Shaping a nanobody against ribosomal protein bL21

The target is bL21, a protein of the large subunit of the bacterial ribosome: MYAILNIGGKSYKISKDSEILVDLREAKEGEKLSFNTVTLFRDEKEIIVGTPYVDKIKVDAKVVDPLVKGEKQTVFKYKSKTNYRVKTGHRQKFTLIKITDIKAAKATAAAE

The binder is a nanobody, numbered sequentially along its chain, and it starts as: QVQLQESGGGLVQAGGSLRLSCKASGITVSNYDMTWYRQAPGKERELVALILDDGLRVTVDSVKGRFTISRDNVQNTVYLEMNNLKPEDTAVYYCNALRLGSYAGYWGQGTQVTVSS

This is the structural model for those sequences.
């Protein structure tokens, strides 16, 4: 069982207990988060594709570490031809979250 | 360094066809879920078709029977064949590569598809 989750214009393939690095956000350790921006859900029975989102799936997470510096980015360590911001070894900042549950949200009652 | 380069977009009349390509470097496309998304102006980006790392192909209902995703492992390229194009298919089309892991997936820069009525 896994889902594809969109956060801040980025996608993540996740399952329960996945730890993912999202763009840095104001958050405290242990803070609970919930997302409904699931574009795909797959379990052993079915694949559900969102248009744009899978309405019936909700992802719960918690903040593990509000500030994590990532690995050195894809820059080739070329400095620019100016002296502006020519740091090698720059590390992107993230918030680390742990996926605690991927579950059916309550369906909206349909008129029919 | 991972790069995804989309190509094949353009202007086409309704009912026409286009084939989009996504050439990858820095990854092997057969090890990733490879996905085409599209984003029309003022709308959320939406999934259109994907080929999972196990080879299963999925398309959304709005393009089913009209769009086909495929993969060429020798050329390390993913395609979207689009037939019977409609004005509502007008969007920027993005290639995405995704696998289980802590980091976000990779995106291409996008290719514009415009379908005139």

The site is mostly beta strand. The binder's CDR3 runs along target residues Lys10 to Ile14 and reaches Leu21, while CDR1 meets target Lys13. CDR2 and the framework cover target Leu40, Arg42, Ile47 and Val49. All structures here are models, so every effect on binding is computed rather than measured.

1. What happens when the binder's Gly105, in CDR3, goes to Thr? Predicted affinity falls sharply. Glycine makes a backbone-to-backbone hydrogen bond with target Ser11. Threonine still bonds to that backbone and touches target Tyr12, but the main-chain pairing is gone, and binder Leu98 slips off target Lys13. A side chain here probably disturbs the close approach of the chains.

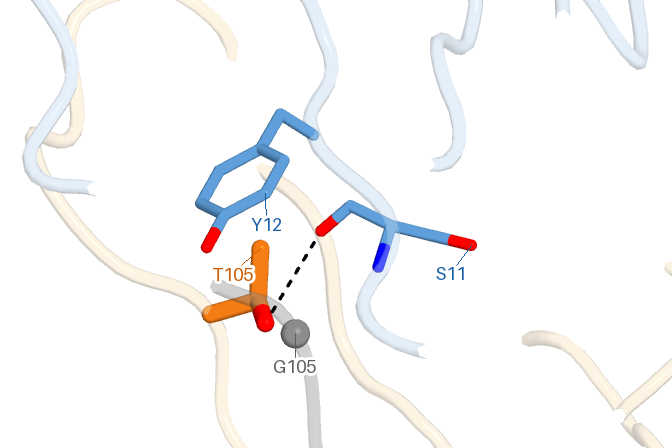
Gly105 to Thr near target Ser11 and Tyr12, with the old side chain gray, the new one orange and target residues blue. Throughout, dashed lines are the polar contacts of just the one model drawn; the discussion ignores those that don't recur across predictions.

2. How does Gly105 to Glu fare? This mutant is predicted to bind far worse than the starting design. Glutamate hydrogen-bonds to target Ser11 and rests against it, yet glycine's main-chain pairing is again lost, as is the one between binder Ser102 and target Leu21. The new bonds apparently cannot make up for those.

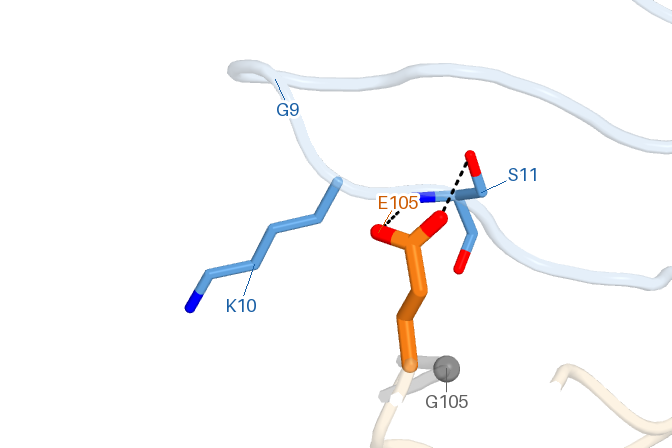
Gly105 to Glu, with target Gly9, Lys10 and Ser11.

3. What does Tyr103 to Phe do in CDR3? Predicted affinity barely moves. Tyrosine lies against target Leu21 and Phe94, whereas phenylalanine keeps only Leu21. Neither the hydroxyl nor the Phe94 contact seems to count for much.

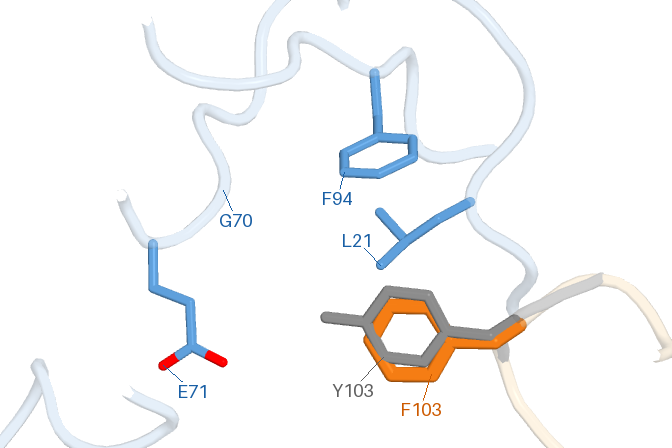
Tyr103 to Phe, with target Leu21 and Phe94.

4. What about Gly105 to Arg? It comes out far behind in the prediction. The model finds no dependable pose to compare with glycine's bond to target Ser11. With branched, acidic and basic replacements all faring badly, the likely need here is for no side chain at all.

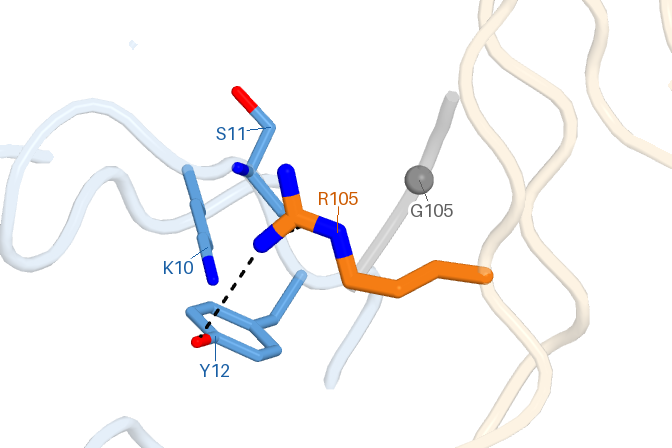
Gly105 to Arg, with target Lys10, Ser11 and Tyr12.

5. How does the interface take Tyr103 to Arg? The mutant is predicted to bind about as well as the start. Arginine keeps the contact with target Leu21 and gives up Phe94, while binder Ser102 loses its bond to the backbone of target Glu19. A long aliphatic stem can presumably cover a leucine much as a ring does.

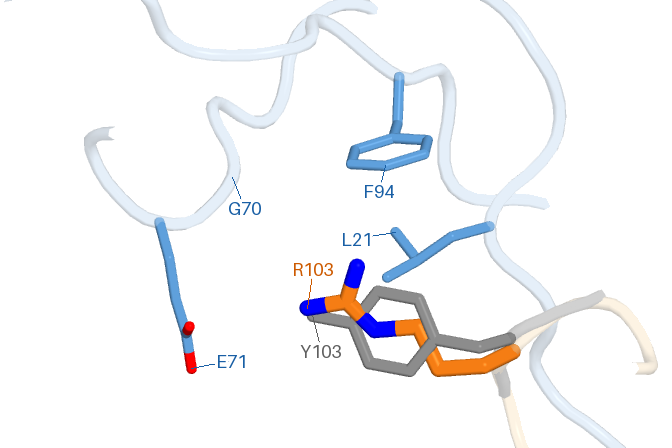
Tyr103 to Arg, with target Leu21 and Phe94.

6. What follows from Leu98 to Tyr, also in CDR3? Predicted affinity falls steeply. Leucine nestles among target Ile4, Ser11, Tyr12 and Lys13, but the tyrosine mutant cannot be placed reliably. The ring may be too large for that space.

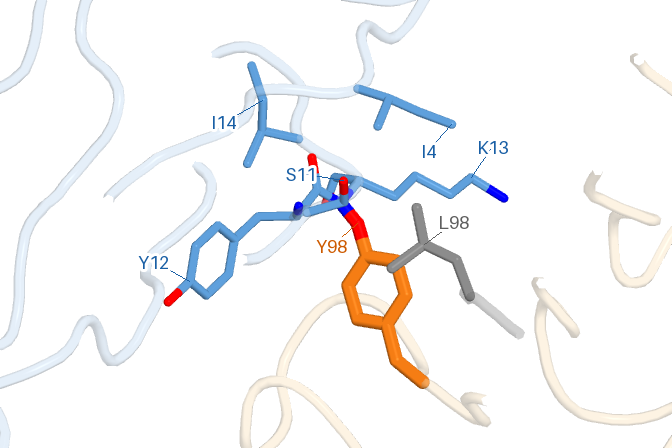
Leu98 to Tyr, with target Ile4 and Ser11 through Ile14.

7. And Leu98 to Ala? This mutant is predicted to bind much worse, and its pose is also uncertain. A lone methyl group probably leaves unfilled the space that leucine occupies beside target Ile4 and Lys13, so size seems to matter in both directions.

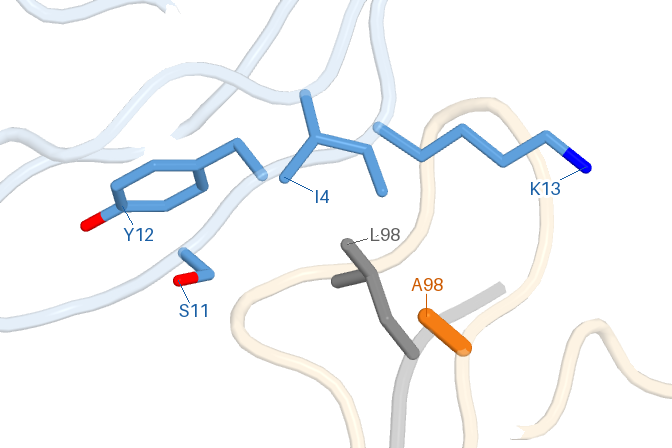
Leu98 to Ala, with target Ile4, Ser11, Tyr12 and Lys13.

8. What is the effect of Asp33 to Leu in CDR1? The mutant lands far behind in the prediction. Aspartate sits against target Lys13 and forms a salt bridge with it, while leucine yields no trustworthy complex. The two are similar in shape, which suggests that the lysine needs a charged partner here.

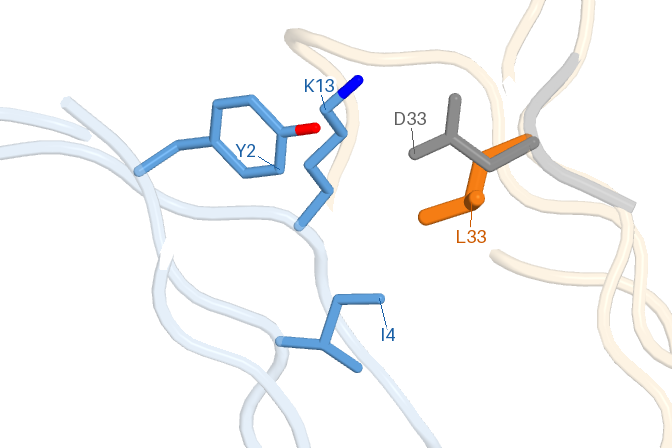
Asp33 to Leu, laid onto the earlier design's pose, with target Tyr2, Ile4 and Lys13.

9. Where does Arg99 to Gly, in CDR3, leave us? Predicted affinity falls. Both residues only graze target Lys13, so the contacts do not explain the drop. Glycine may make the loop more flexible and costlier to hold in place.

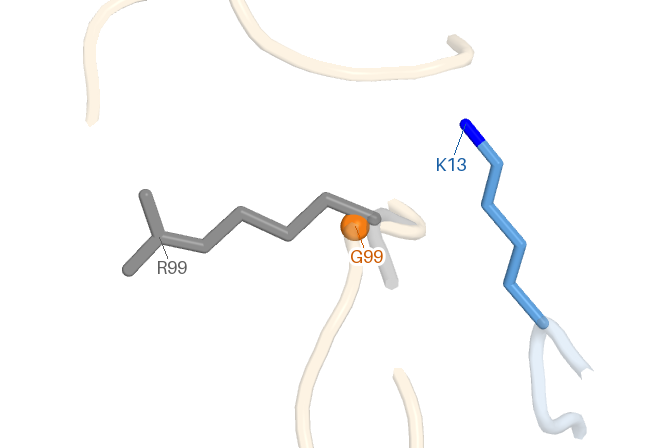
Arg99 to Gly, with target Lys13.

10. What does Leu98 to Val bring? Predicted affinity rises. Valine keeps leucine's contacts with target Ile4, Ser11 and Lys13 and lets go of Tyr12. In the framework, binder Tyr37 now meets target Thr39, and binder Trp107 meets target Ser11. Valine plausibly fills the space better than alanine while letting the binder settle closer than leucine or tyrosine would. This becomes the best design so far, and Val98 is carried forward.

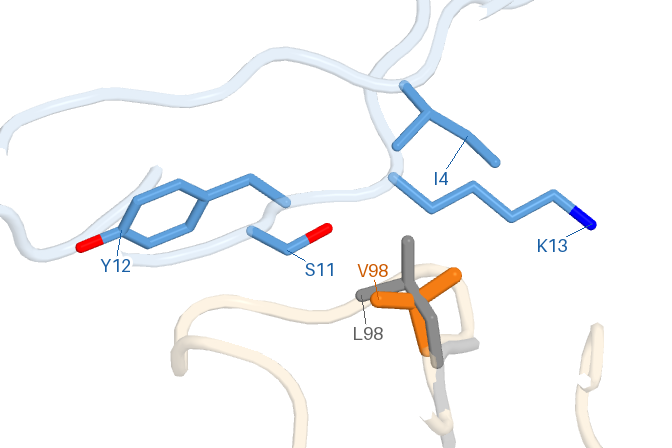
Leu98 to Val, with target Ile4, Ser11, Tyr12 and Lys13.

11. With Val98 in place, what does Ala104 to Pro do in CDR3? It comes out level with the best design so far in the prediction. Proline rests on target Lys10 and Tyr12 just as alanine does, so either small nonpolar residue seems to serve. Alanine stays.

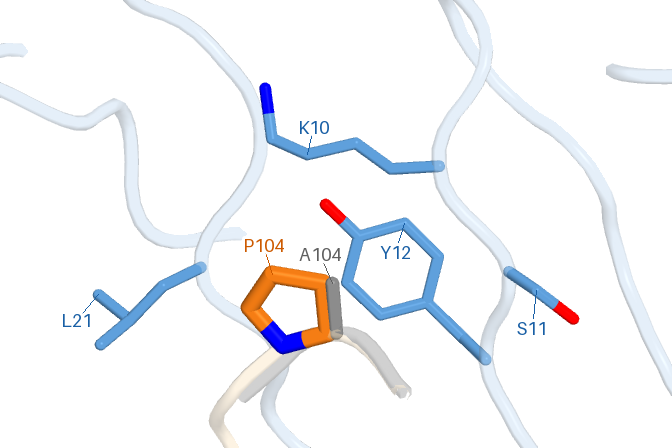
Ala104 to Pro, with target Lys10, Ser11, Tyr12 and Leu21.

12. How does Asp54 to Glu play out in CDR2? Predicted affinity holds steady. The longer acid preserves the salt bridge with target Arg42. Elsewhere, binder Leu47 gains contact with target Leu40, and binder Asp53 loses a salt bridge that it makes with target Lys13 in the best design so far.

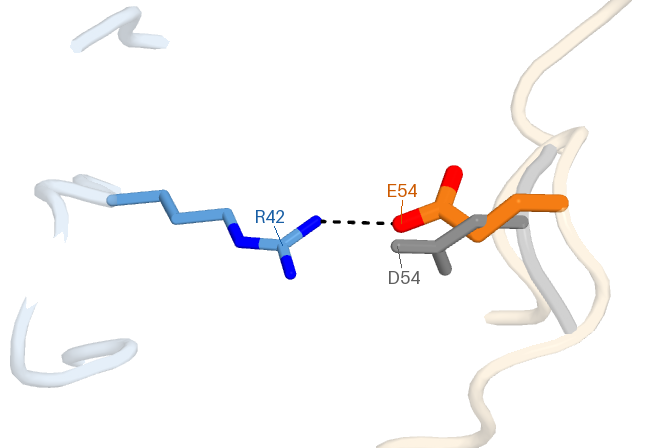
Asp54 to Glu, with target Arg42.

13. What if the mutation is Asp54 to Ser? Again, predicted affinity is essentially unchanged. Serine gives up the bridge to target Arg42 and makes no lasting contact, while binder Leu47 and Asp53 change as they do with glutamate. This bridge seems dispensable, perhaps because water competes well for its charges.

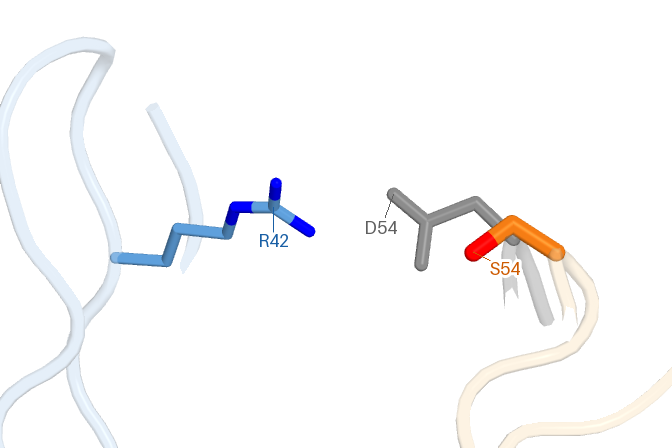
Asp54 to Ser, with target Arg42.

14. What comes of Leu56 to Glu, also in CDR2? The mutant is predicted to bind neither better nor worse. Glutamate keeps leucine's contact with target Ile47 and adds a salt bridge to target Arg42, while binder Asp53 loses its bridge to target Lys13. The changes may cancel, or charge pairing at Arg42 may simply be worth little.

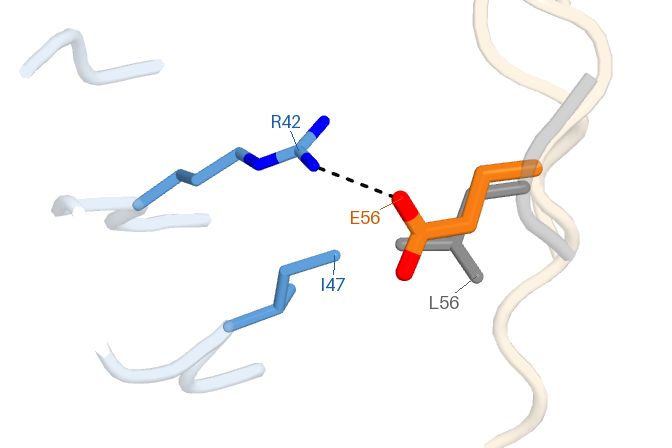
Leu56 to Glu, with target Arg42 and Ile47.

15. How does CDR3 respond to Gly101 to Val? The prediction is roughly a tie. Glycine only brushes target Lys13, Glu19 and Ile20, and valine brushes Lys13 and Ile20. Binder Ser102 and Tyr103 lose their packing against target Leu21 and Phe94, respectively, at no evident cost. Unlike Gly105, this glycine seems to have room for a side chain.

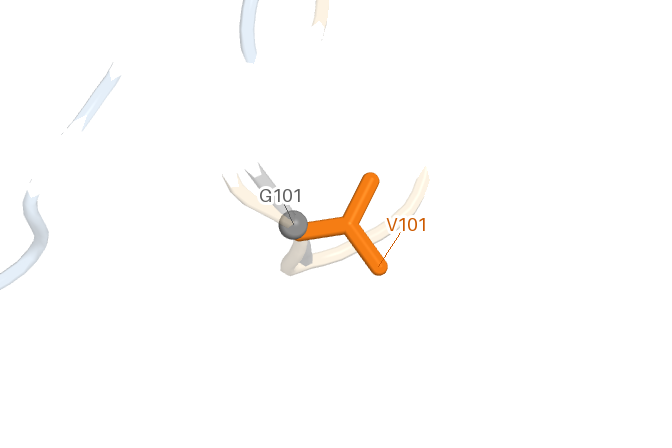
Gly101 to Val, with no target residue close enough to be drawn.

16. What about Ser102 to Thr next door? Predicted affinity stays about the same. Threonine drops serine's bond to the backbone of target Glu19 and picks up contact with target Ile20. Both residues lean on target Leu21 and pair with its backbone, which may be the more important job.

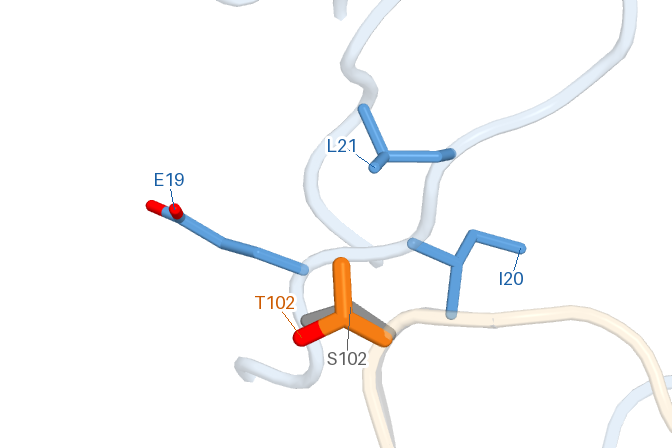
Ser102 to Thr, with target Glu19, Ile20 and Leu21.

17. What does Leu52 to Phe do in CDR2? This mutant comes out ahead of the best design so far in the prediction. Leucine touches only target Arg42, whereas the ring also reaches target Tyr2, Leu40 and Ile47. Binder Leu47 takes over from Leu50 against target Leu40, binder Val58 gains target Val49, and the bridge from binder Asp53 to target Lys13 is lost. Covering this largely hydrophobic patch probably accounts for the gain, and Phe52 is kept.

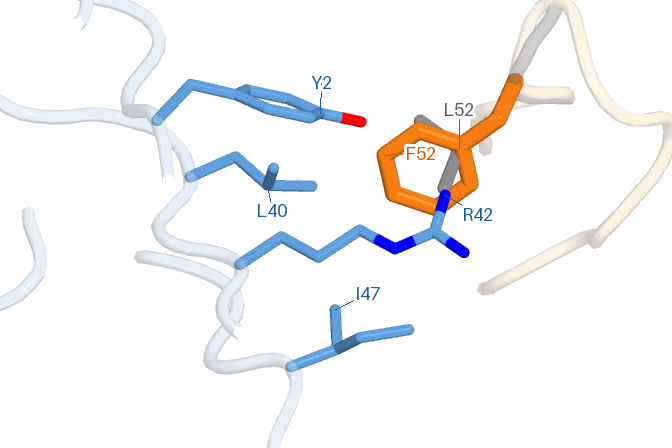
Leu52 to Phe, with target Tyr2, Leu40, Arg42 and Ile47.

The best design overall combines Leu98 to Val with Leu52 to Phe. It is predicted to bind far better than the start, with a confidently modelled interface: QVQLQESGGGLVQAGGSLRLSCKASGITVSNYDMTWYRQAPGKERELVALIFDDGLRVTVDSVKGRFTISRDNVQNTVYLEMNNLKPEDTAVYYCNAVRLGSYAGYWGQGTQVTVSS

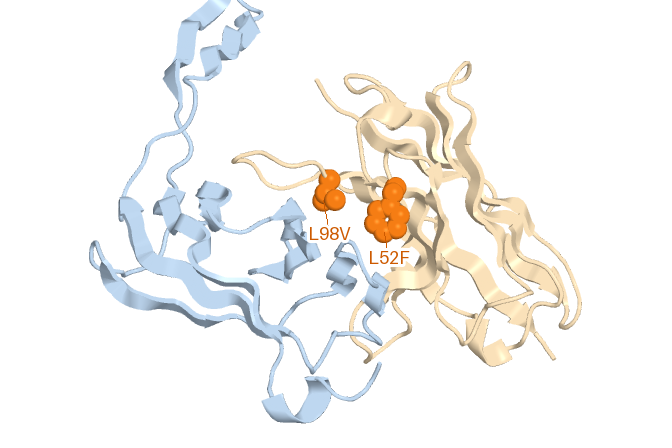
The final complex, with the target pale blue, the binder pale orange and the side chains that differ from the start as orange spheres.

So what does this target want from a binder? The predictions favor glycine at binder position 105 for backbone pairing with target Ser11, and aspartate at 33 to meet target Lys13. They favor a compact, branched hydrophobic residue at 98, with valine the best of those tried, and an aromatic ring at 52 to cover target Tyr2, Leu40, Arg42 and Ile47.

Binder positions 54, 56 and 101 to 104 tolerate the mutations tried, and salt bridges to target Arg42 bring no clear predicted gain. The predictions argue against a side chain at 105, a bulky or tiny residue at 98, a hydrophobic replacement for Asp33, and glycine in place of Arg99.